# Antibody replacements at a tryptophan-centred site on a SWIM-type domain protein

A tryptophan, flanked in sequence by a glycine and a glutamate, lay at the centre of the largely helical site examined here. The target was a bacterial SWIM-type domain-containing protein, and the binder was an antibody Fv. All structures and binding outcomes below came from computational prediction, and none was measured.

Target sequence: MQSSLIGKVQKAKQYAQEPERVRFESFSIAFSGENGDHAVTYDHGKWNCSCHFFAGWEICCHTMAVERLLGVMVSDKQSYPELLSHAEAAVAAGA

Starting design: VH: EVTLKESGPALVKPTQTLTLTCTFSGFSLDERVIHGGWIRQPPGKALEWLANIYRLGVKHYNPSLKNRLTISKDTSKNQVVLTMTNMDPVDTATYYCARLYGFGPDVWGQGTMVTVSS VL: DIQMTQSPSSLSASVGDRVTITCLASEDIGHFLAWYQQKPGKAPKLLIYAASFLESGVPSRFSGSGSGTDYTLTISSLQPEDFATYYCQQYADPPPTFGGGTKVEIK

Predicted starting complex, target first:
């Protein structure tokens, strides 16, 4: 009995170190930002955020942060080359 | 060539509802980060933002006009429509539609003058 | 709402002059600022986005600068075609608000 449970615990530890076995298909996240809470969603490659910046640019710090946190477990990465000049200007202003 | 064309009535009586249509050519309203918007300018006065409709369906309205404005789009016709209720002579202005990249207008229509009078 | 205070409201200048127009935002807008040029009877035309980036086809005599709440449009050597009204607009937070405009006239 105990050896069977030990085997499952050991496999869980193995699997937890192998994030490439995981692929998110969809999720909904409450994100606590500096300017309030935001809903971040992902559905088969389509990102969304309730923040005003995402409405216009279709990418934001919240969706970028979640993408970084989840790493390889999200296969459909956000594209932001066309937004790079605005994002870089905003970061430079913060410095 | 990217063009925007406003259409609608030039003259509206007080209390009537204004409906303006903007037709986009040379690009699609389905293009990423491309949105529609409306701005007006009373004669001799500054520009005033009215409403935006974003590609993914979010709408933003000027808070001082929120109860009077409705914005919608028909992506298959490449059109954005603005409706403004209870028109008053102070609403006399040139009404511009705009293509938005992110939040800012990068292409403007030539505008349509709307006069509100008895 | 983020309020934009533009100054001066008008100015007179000669061809070849250096012209400076300022916009003050009521709160930090993080370089999310655009400048537009409008000639009489015409729609506004985008000149500068992200405070300092020139739109394609805009002459290099136009430049933008500033940060936080204070932003400036500069025309280094005014040309006859530059007599127009100029507007700033913040796009950091809805509603996207415009400055009151600056009319640049021939002296």

Binder residues carry the prefix HC (heavy chain) or LC (light chain), and unprefixed residues, such as the central Trp57, belong to the target. Numbering is sequential along each chain and follows no antibody scheme. Each step was made on, and compared with, the working design, meaning the best variant up to that point.

## The heavy-chain loops around Gly56, Trp57 and Glu58

Step 1 made the replacement HC H35L in CDR-H1, where the histidine had rested against Gly56 and hydrogen-bonded to its backbone. Binding was evaluated for this replacement, which was predicted to hurt it severely. The variant could not be placed reliably on the target. Leucine has no polar side-chain atoms, so loss of the hydrogen bond was a likely cause.

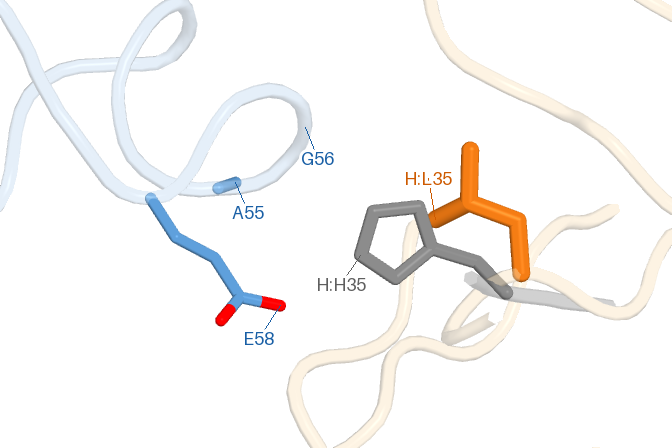
HC H35L overlaid on the earlier pose near Ala55, Gly56 and Glu58, with the old side chain gray, the new one orange and target residues blue. Each close-up shows one of several predicted models, with close polar atoms joined by dashes; the description keeps to bonds found in a majority of the models.

Step 2 combined HC V33H + HC R55Y. HC Val33 had contacted Trp57, Glu58 and Leu83, with a hydrogen bond from its backbone to Glu58, while HC Arg55 in CDR-H2 had formed a salt bridge with Glu58. Under this pair, predicted binding was far worse. No dependable complex emerged. Tyrosine could not supply the positive charge, and histidine may have fitted poorly in the valine's space, but the two effects were not separated.

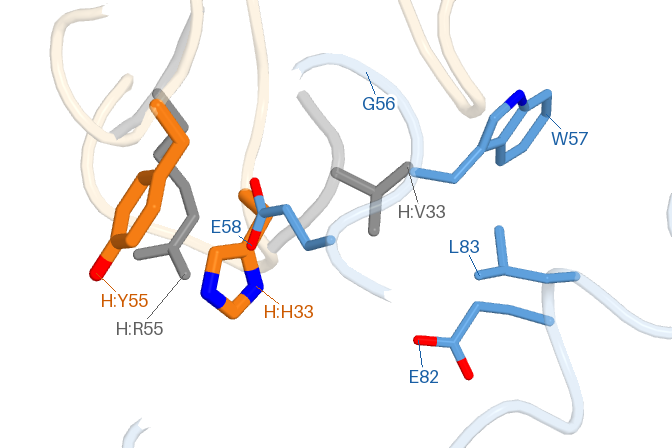
HC V33H + HC R55Y overlaid on the earlier pose beside Trp57, Glu58 and Leu83.

In step 3, HC H35Q + HC G102L changed the histidine bonded to Gly56 and a CDR-H3 glycine that had only grazed Gly56 and Trp57. Much weaker binding was computed for the pair, and its position on the target was uncertain. Glutamine may have missed the histidine's hydrogen-bond geometry, or leucine may have crowded the site.

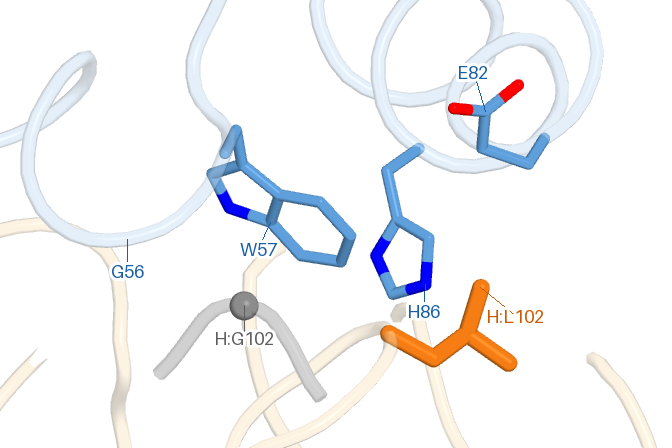
HC G102L overlaid on the earlier pose with Gly56, Trp57, Glu82 and His86.

Step 4, HC G102E + LC Y49K, replaced the same glycine and a framework tyrosine that had leaned on His86. When evaluated, the pair hurt predicted binding. The new contacts could not be assigned. Both replacements brought charge close to the target, where shedding water may have been costly.

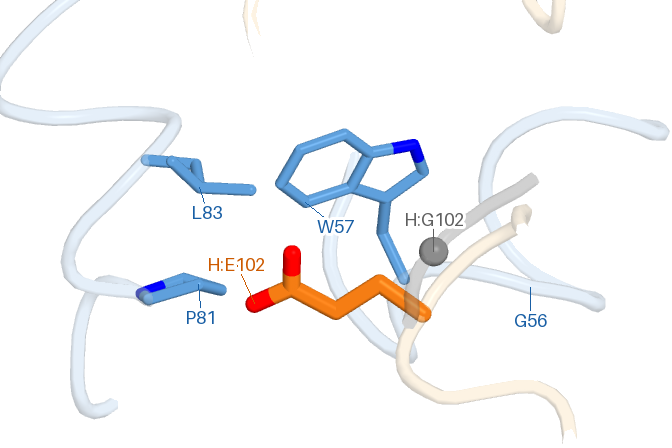
HC G102E with Gly56, Trp57, Pro81 and Leu83.

Step 5, HC G102D + LC D93S, again changed the glycine beside Trp57, together with a CDR-L3 aspartate that had hydrogen-bonded to His52. Under these replacements, modelled binding was far worse, and no trustworthy arrangement was obtained. The loop may have needed glycine's small size or backbone freedom, although disturbing the His52 bond could also have contributed.

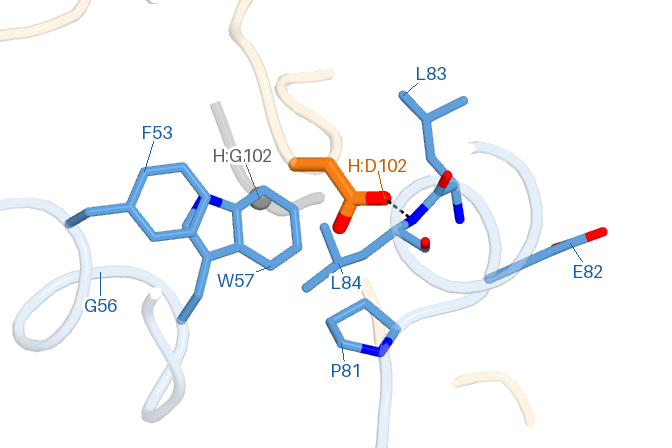
HC G102D with target residues including Phe53, Gly56, Trp57 and Glu82.

Step 6 introduced HC H35D + HC G102Y at the histidine and glycine that had bordered Gly56. The computation gave much weaker binding and left the pose unresolved. Aspartate was perhaps unable to reproduce the bond to the target backbone, and tyrosine was perhaps too bulky. Every variant lacking HC Gly102 had fared worse, but each carried a second replacement, so the glycine's own contribution remained unknown.

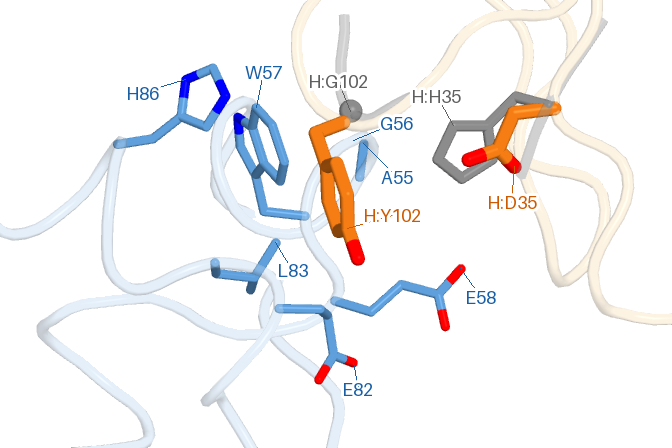
HC H35D + HC G102Y overlaid on the earlier pose around Ala55, Gly56, Trp57 and Glu58.

## CDR-H1 and CDR-H3 along Glu58, Ser79 and Glu82

Step 7, HC V33I, enlarged the valine that had touched Trp57, Glu58 and Leu83. Binding was evaluated for this replacement, which neither clearly helped nor hurt in the prediction, and valine was retained. Isoleucine kept the Trp57 and Glu58 contacts and the backbone hydrogen bond, but not the contact with Leu83. Its similar branched, nonpolar shape probably explained the tolerance.

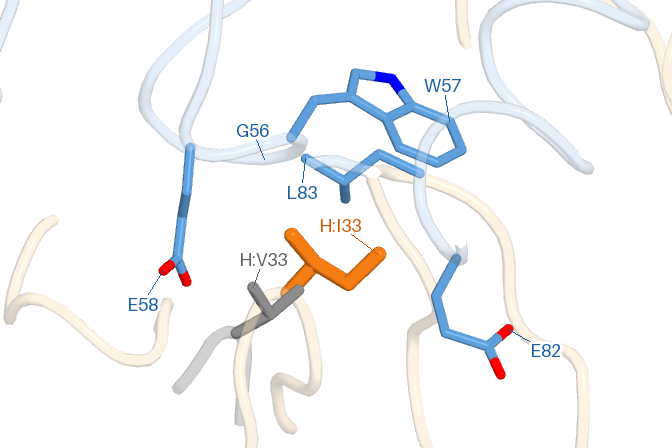
HC V33I beside Trp57, Glu58 and Leu83.

Step 8 paired HC Y101E + LC G30Y. The CDR-H3 tyrosine had lain against Trp57 and Glu82 and hydrogen-bonded to the Glu82 backbone, whereas the CDR-L1 glycine had only brushed Ala90. With this pair, expected binding was far worse. The model offered no reliable geometry. Exchanging an aromatic ring for a negative charge near Glu82 was a plausible cause, though the added light-chain bulk could not be excluded.

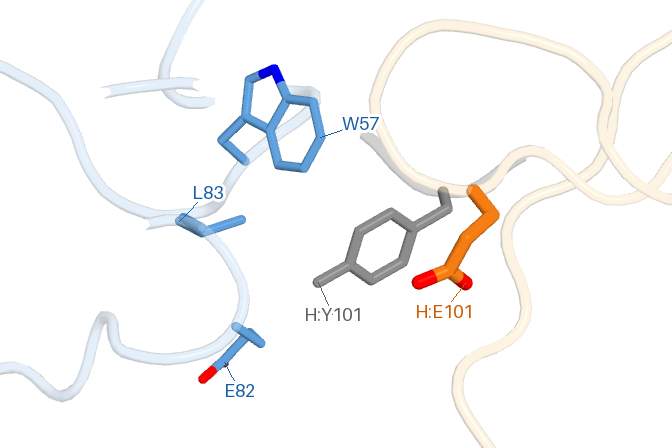
HC Y101E overlaid on the earlier pose with Trp57, Glu82 and Leu83.

Step 9, HC R32T, replaced a CDR-H1 arginine that had hydrogen-bonded to the backbones of Glu58 and Ser79. Weaker binding was computed for this variant, with no well-defined placement. Threonine was probably too short to make the same bonds, but it could also have changed the shape of the loop.

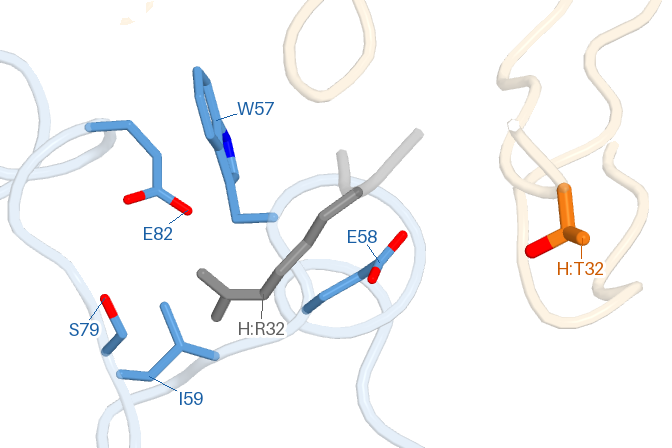
HC R32T overlaid on the earlier pose near Glu58, Ile59 and Ser79.

Step 10, HC R32P, exchanged the same hydrogen-bonding arginine for proline. On evaluation, predicted binding was about the same, and arginine stayed in the working design. Proline made only glancing contact with Glu58. The missing hydrogen bonds therefore could not by themselves explain the threonine result. Proline may have compensated by restraining the loop, although the contacts did not show this.

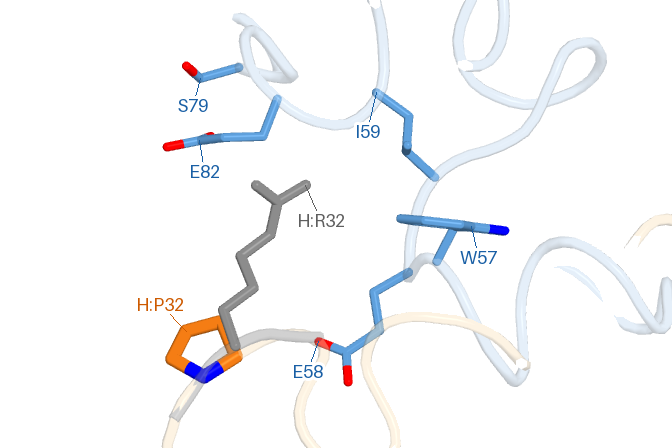
HC R32P near Glu58, Ile59 and Ser79.

## CDR-H3 and CDR-L1 between Trp57 and the target's C-terminal segment

Step 11 introduced HC Y101N + LC H31M. The tyrosine had engaged Trp57 and Glu82, and the CDR-L1 histidine had rested on Ala93. Under this combination, predicted binding was far worse. No contacts could be read with confidence. Asparagine can form hydrogen bonds, but it probably lacked the reach and broad surface of tyrosine.

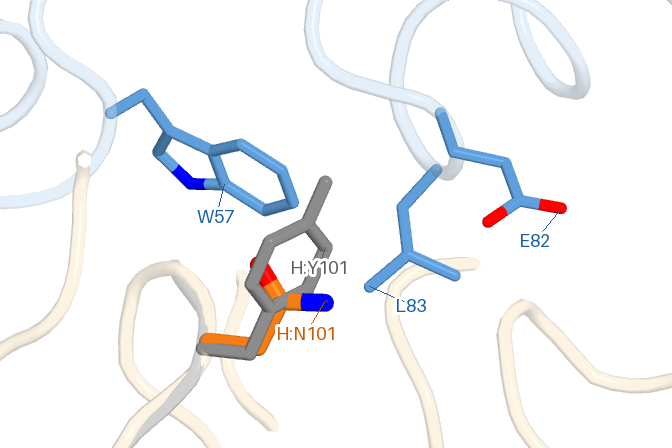
HC Y101N with Trp57, Glu82 and Leu83.

Step 12, HC Y101L + LC H31F, put nonpolar side chains at those two positions. Computed binding was much weaker, and the complex was poorly defined. Glutamate, asparagine and leucine had now all accompanied large losses when replacing HC Tyr101. This suggested a need for its ring, its hydrogen bond or both, although none of these replacements was tested alone.

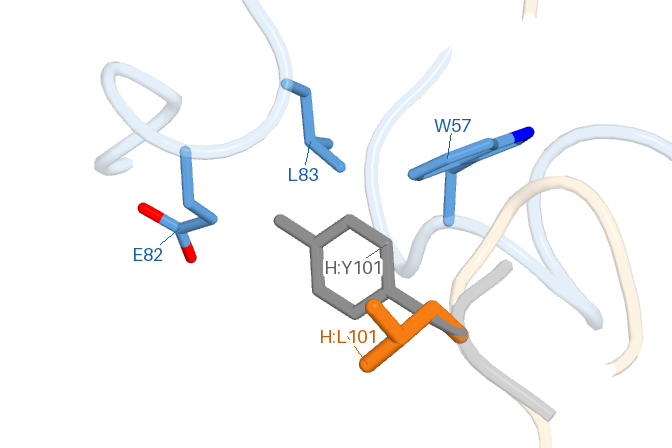
HC Y101L overlaid on the earlier pose with Trp57, Glu82 and Leu83.

Step 13 combined HC F103L + LC H31I. The CDR-H3 phenylalanine had sat among His52, Phe53, Gly56 and Trp57, and the histidine had touched Ala93. Binding was evaluated for the pair, which helped in the prediction, and this variant succeeded the starting sequence as the working design.

HC Leu103 kept contact with His52, Phe53 and Trp57. The pose shifted, bringing LC Ile31 against Glu88 and Val91 and LC Phe53 against Ala87, while LC Tyr91 touched and hydrogen-bonded to Glu88. Isoleucine may have suited this largely nonpolar segment and drawn the light chain into fuller contact, but the gain could not be assigned to either replacement alone.

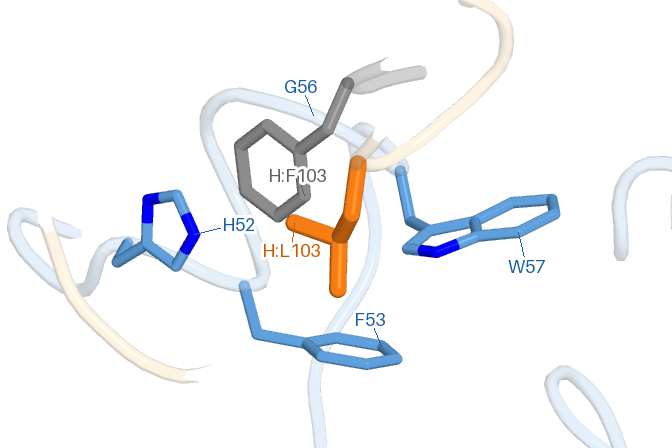
HC F103L among target His52, Phe53, Gly56 and Trp57.

## CDR-H2, CDR-H3 and CDR-L3 from His52 to Glu58

Step 14, HC H60D, replaced a CDR-H2 histidine that had scarcely reached His52. Under this replacement, predicted binding was better, and it was carried forward. The aspartate also made only marginal contact with His52, so the contacts did not explain the gain. A carboxylate may have been a better electrostatic neighbour for the target histidine than a second imidazole.

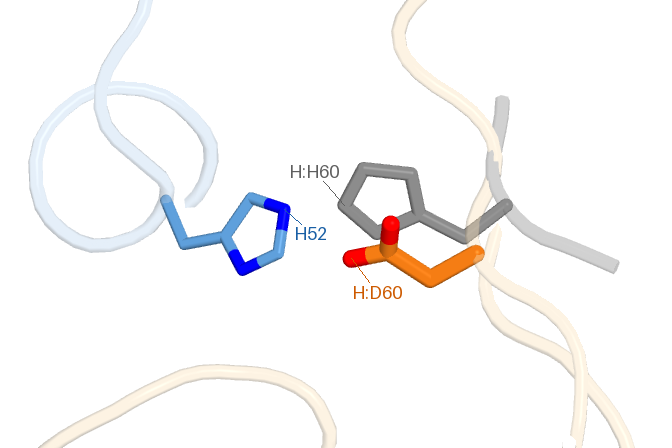
HC H60D beside His52.

Step 15, HC L56N, changed a CDR-H2 leucine that had lain along Glu58. Weaker binding was computed, and leucine was retained. Asparagine lost the Glu58 contact and only skimmed Asn48 and Ala55. Leucine had probably covered the nonpolar stem of the glutamate, a role that a small polar side chain would fill poorly.

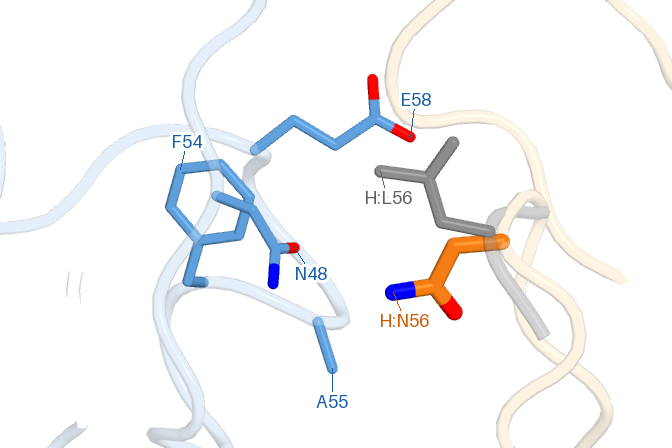
HC L56N with Asn48, Phe54, Ala55 and Glu58.

Step 16 introduced HC L103F + LC P96F. In the working design, HC Leu103 had by then been contacting Phe53, Gly56 and Trp57, while the CDR-L3 proline had no consistent target contact. When evaluated, the pair helped predicted binding, and both replacements were kept.

HC Phe103 again spanned His52, Phe53, Gly56 and Trp57, and LC Phe96 lightly touched His52. Elsewhere, HC Asp60 now pressed against His52 and hydrogen-bonded to it, and HC Arg32 gained packing against Glu58. The two rings may have filled space around His52 and settled the neighbouring loops, though their individual shares were unresolved.

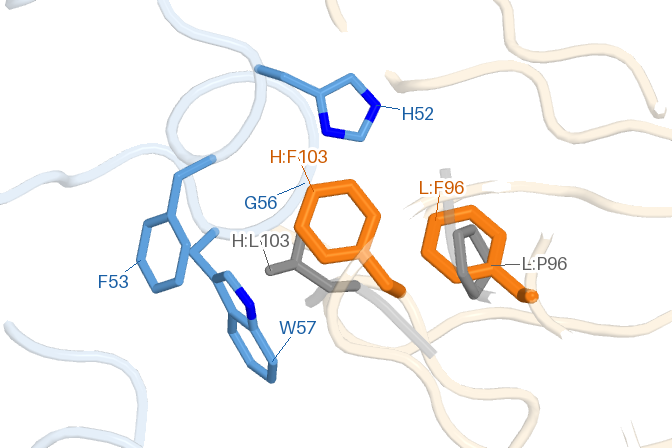
HC L103F + LC P96F with target His52, Phe53, Gly56 and Trp57.

Step 17, HC L56D, again replaced the leucine lying along Glu58. With aspartate there, modelled binding was worse, and the working design was unchanged. Like asparagine, it left Glu58 and made only faint contact with Asn48 and Ala55. Charge repulsion may have contributed, but the similar result with neutral asparagine pointed to lost nonpolar packing as the shared cause.

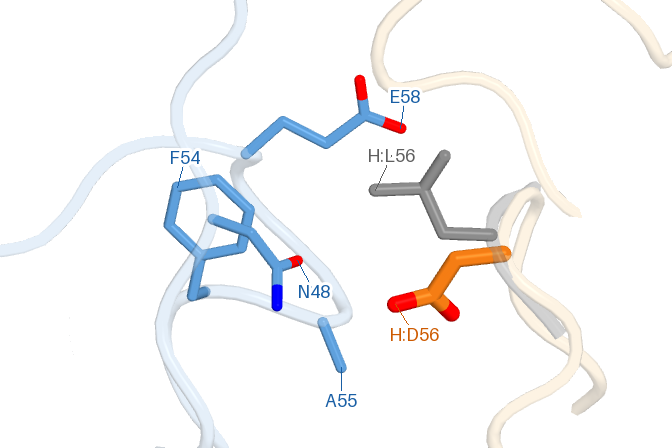
HC L56D with Asn48, Phe54, Ala55 and Glu58.

Step 18 combined HC Y54R + HC F103R. The CDR-H2 tyrosine had covered Ala55 and Gly56, and the phenylalanine had contacted His52, Phe53, Gly56 and Trp57. Much weaker binding was computed for the pair, which was not retained. No credible binding mode emerged. Flexible, charged side chains probably matched this uncharged, ring-rich patch poorly, although either replacement could have dominated.

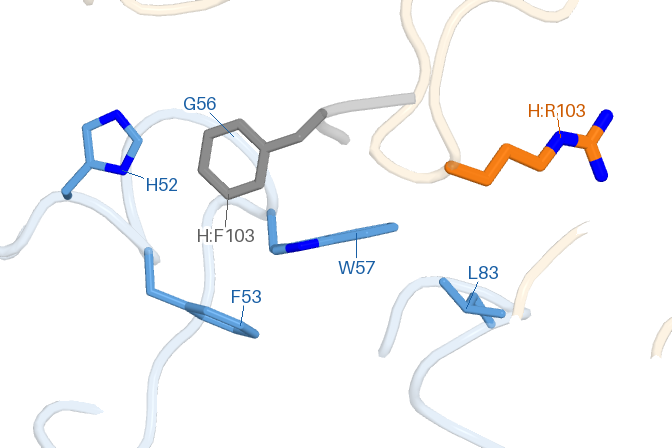
HC F103R overlaid on the earlier pose among target His52, Phe53, Gly56 and Trp57.

## The interface as a whole

The best design overall came from step 16. It differed from the start by HC H60D + LC H31I + LC P96F, since HC position 103 had returned to phenylalanine. Its predicted binding was far better than that of the starting design, and its interface was modelled with moderate confidence.

Final design: VH: EVTLKESGPALVKPTQTLTLTCTFSGFSLDERVIHGGWIRQPPGKALEWLANIYRLGVKDYNPSLKNRLTISKDTSKNQVVLTMTNMDPVDTATYYCARLYGFGPDVWGQGTMVTVSS VL: DIQMTQSPSSLSASVGDRVTITCLASEDIGIFLAWYQQKPGKAPKLLIYAASFLESGVPSRFSGSGSGTDYTLTISSLQPEDFATYYCQQYADPPFTFGGGTKVEIK

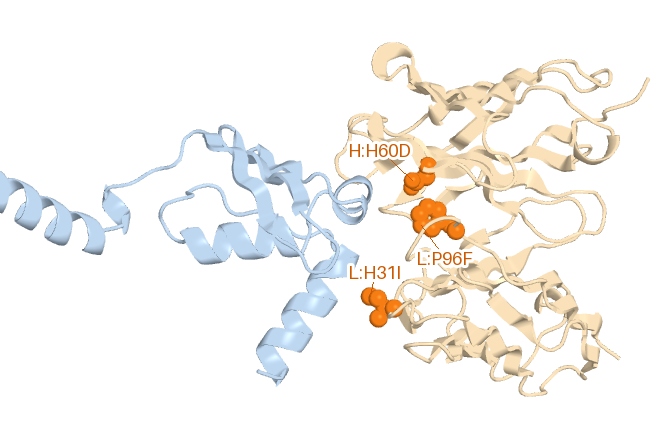
The final complex, with the target pale blue, the binder pale orange and side chains that differ from the start shown as orange spheres.

The predictions favored a binder that surrounded Gly56 and Trp57 with rings and compact nonpolar groups while hydrogen-bonding to the target backbone. HC His35, bonded to Gly56, had the most direct support, since its replacement alone caused a large predicted loss. Paired replacements also pointed to aromatic residues at HC Tyr54, HC Tyr101 and HC Phe103, and to glycine at HC position 102, although leucine at HC position 103 appeared in one improved variant. Around Glu58, the preferred arrangement was valine or isoleucine at HC position 33, leucine at HC position 56 and, less certainly, a salt bridge from HC Arg55. HC position 32 accepted arginine or proline better than threonine.

At the edges, the predictions favored HC Asp60 opposite His52 and, as parts of paired changes, nonpolar LC Ile31 and LC Phe96. In the final model, LC Ile31 joined LC Phe32, LC Tyr49 and LC Ala50 around Leu83. The predictions argued against short polar side chains at HC position 56, added bulk or charge at HC position 102, and the exchange of the central aromatic residues for charged ones.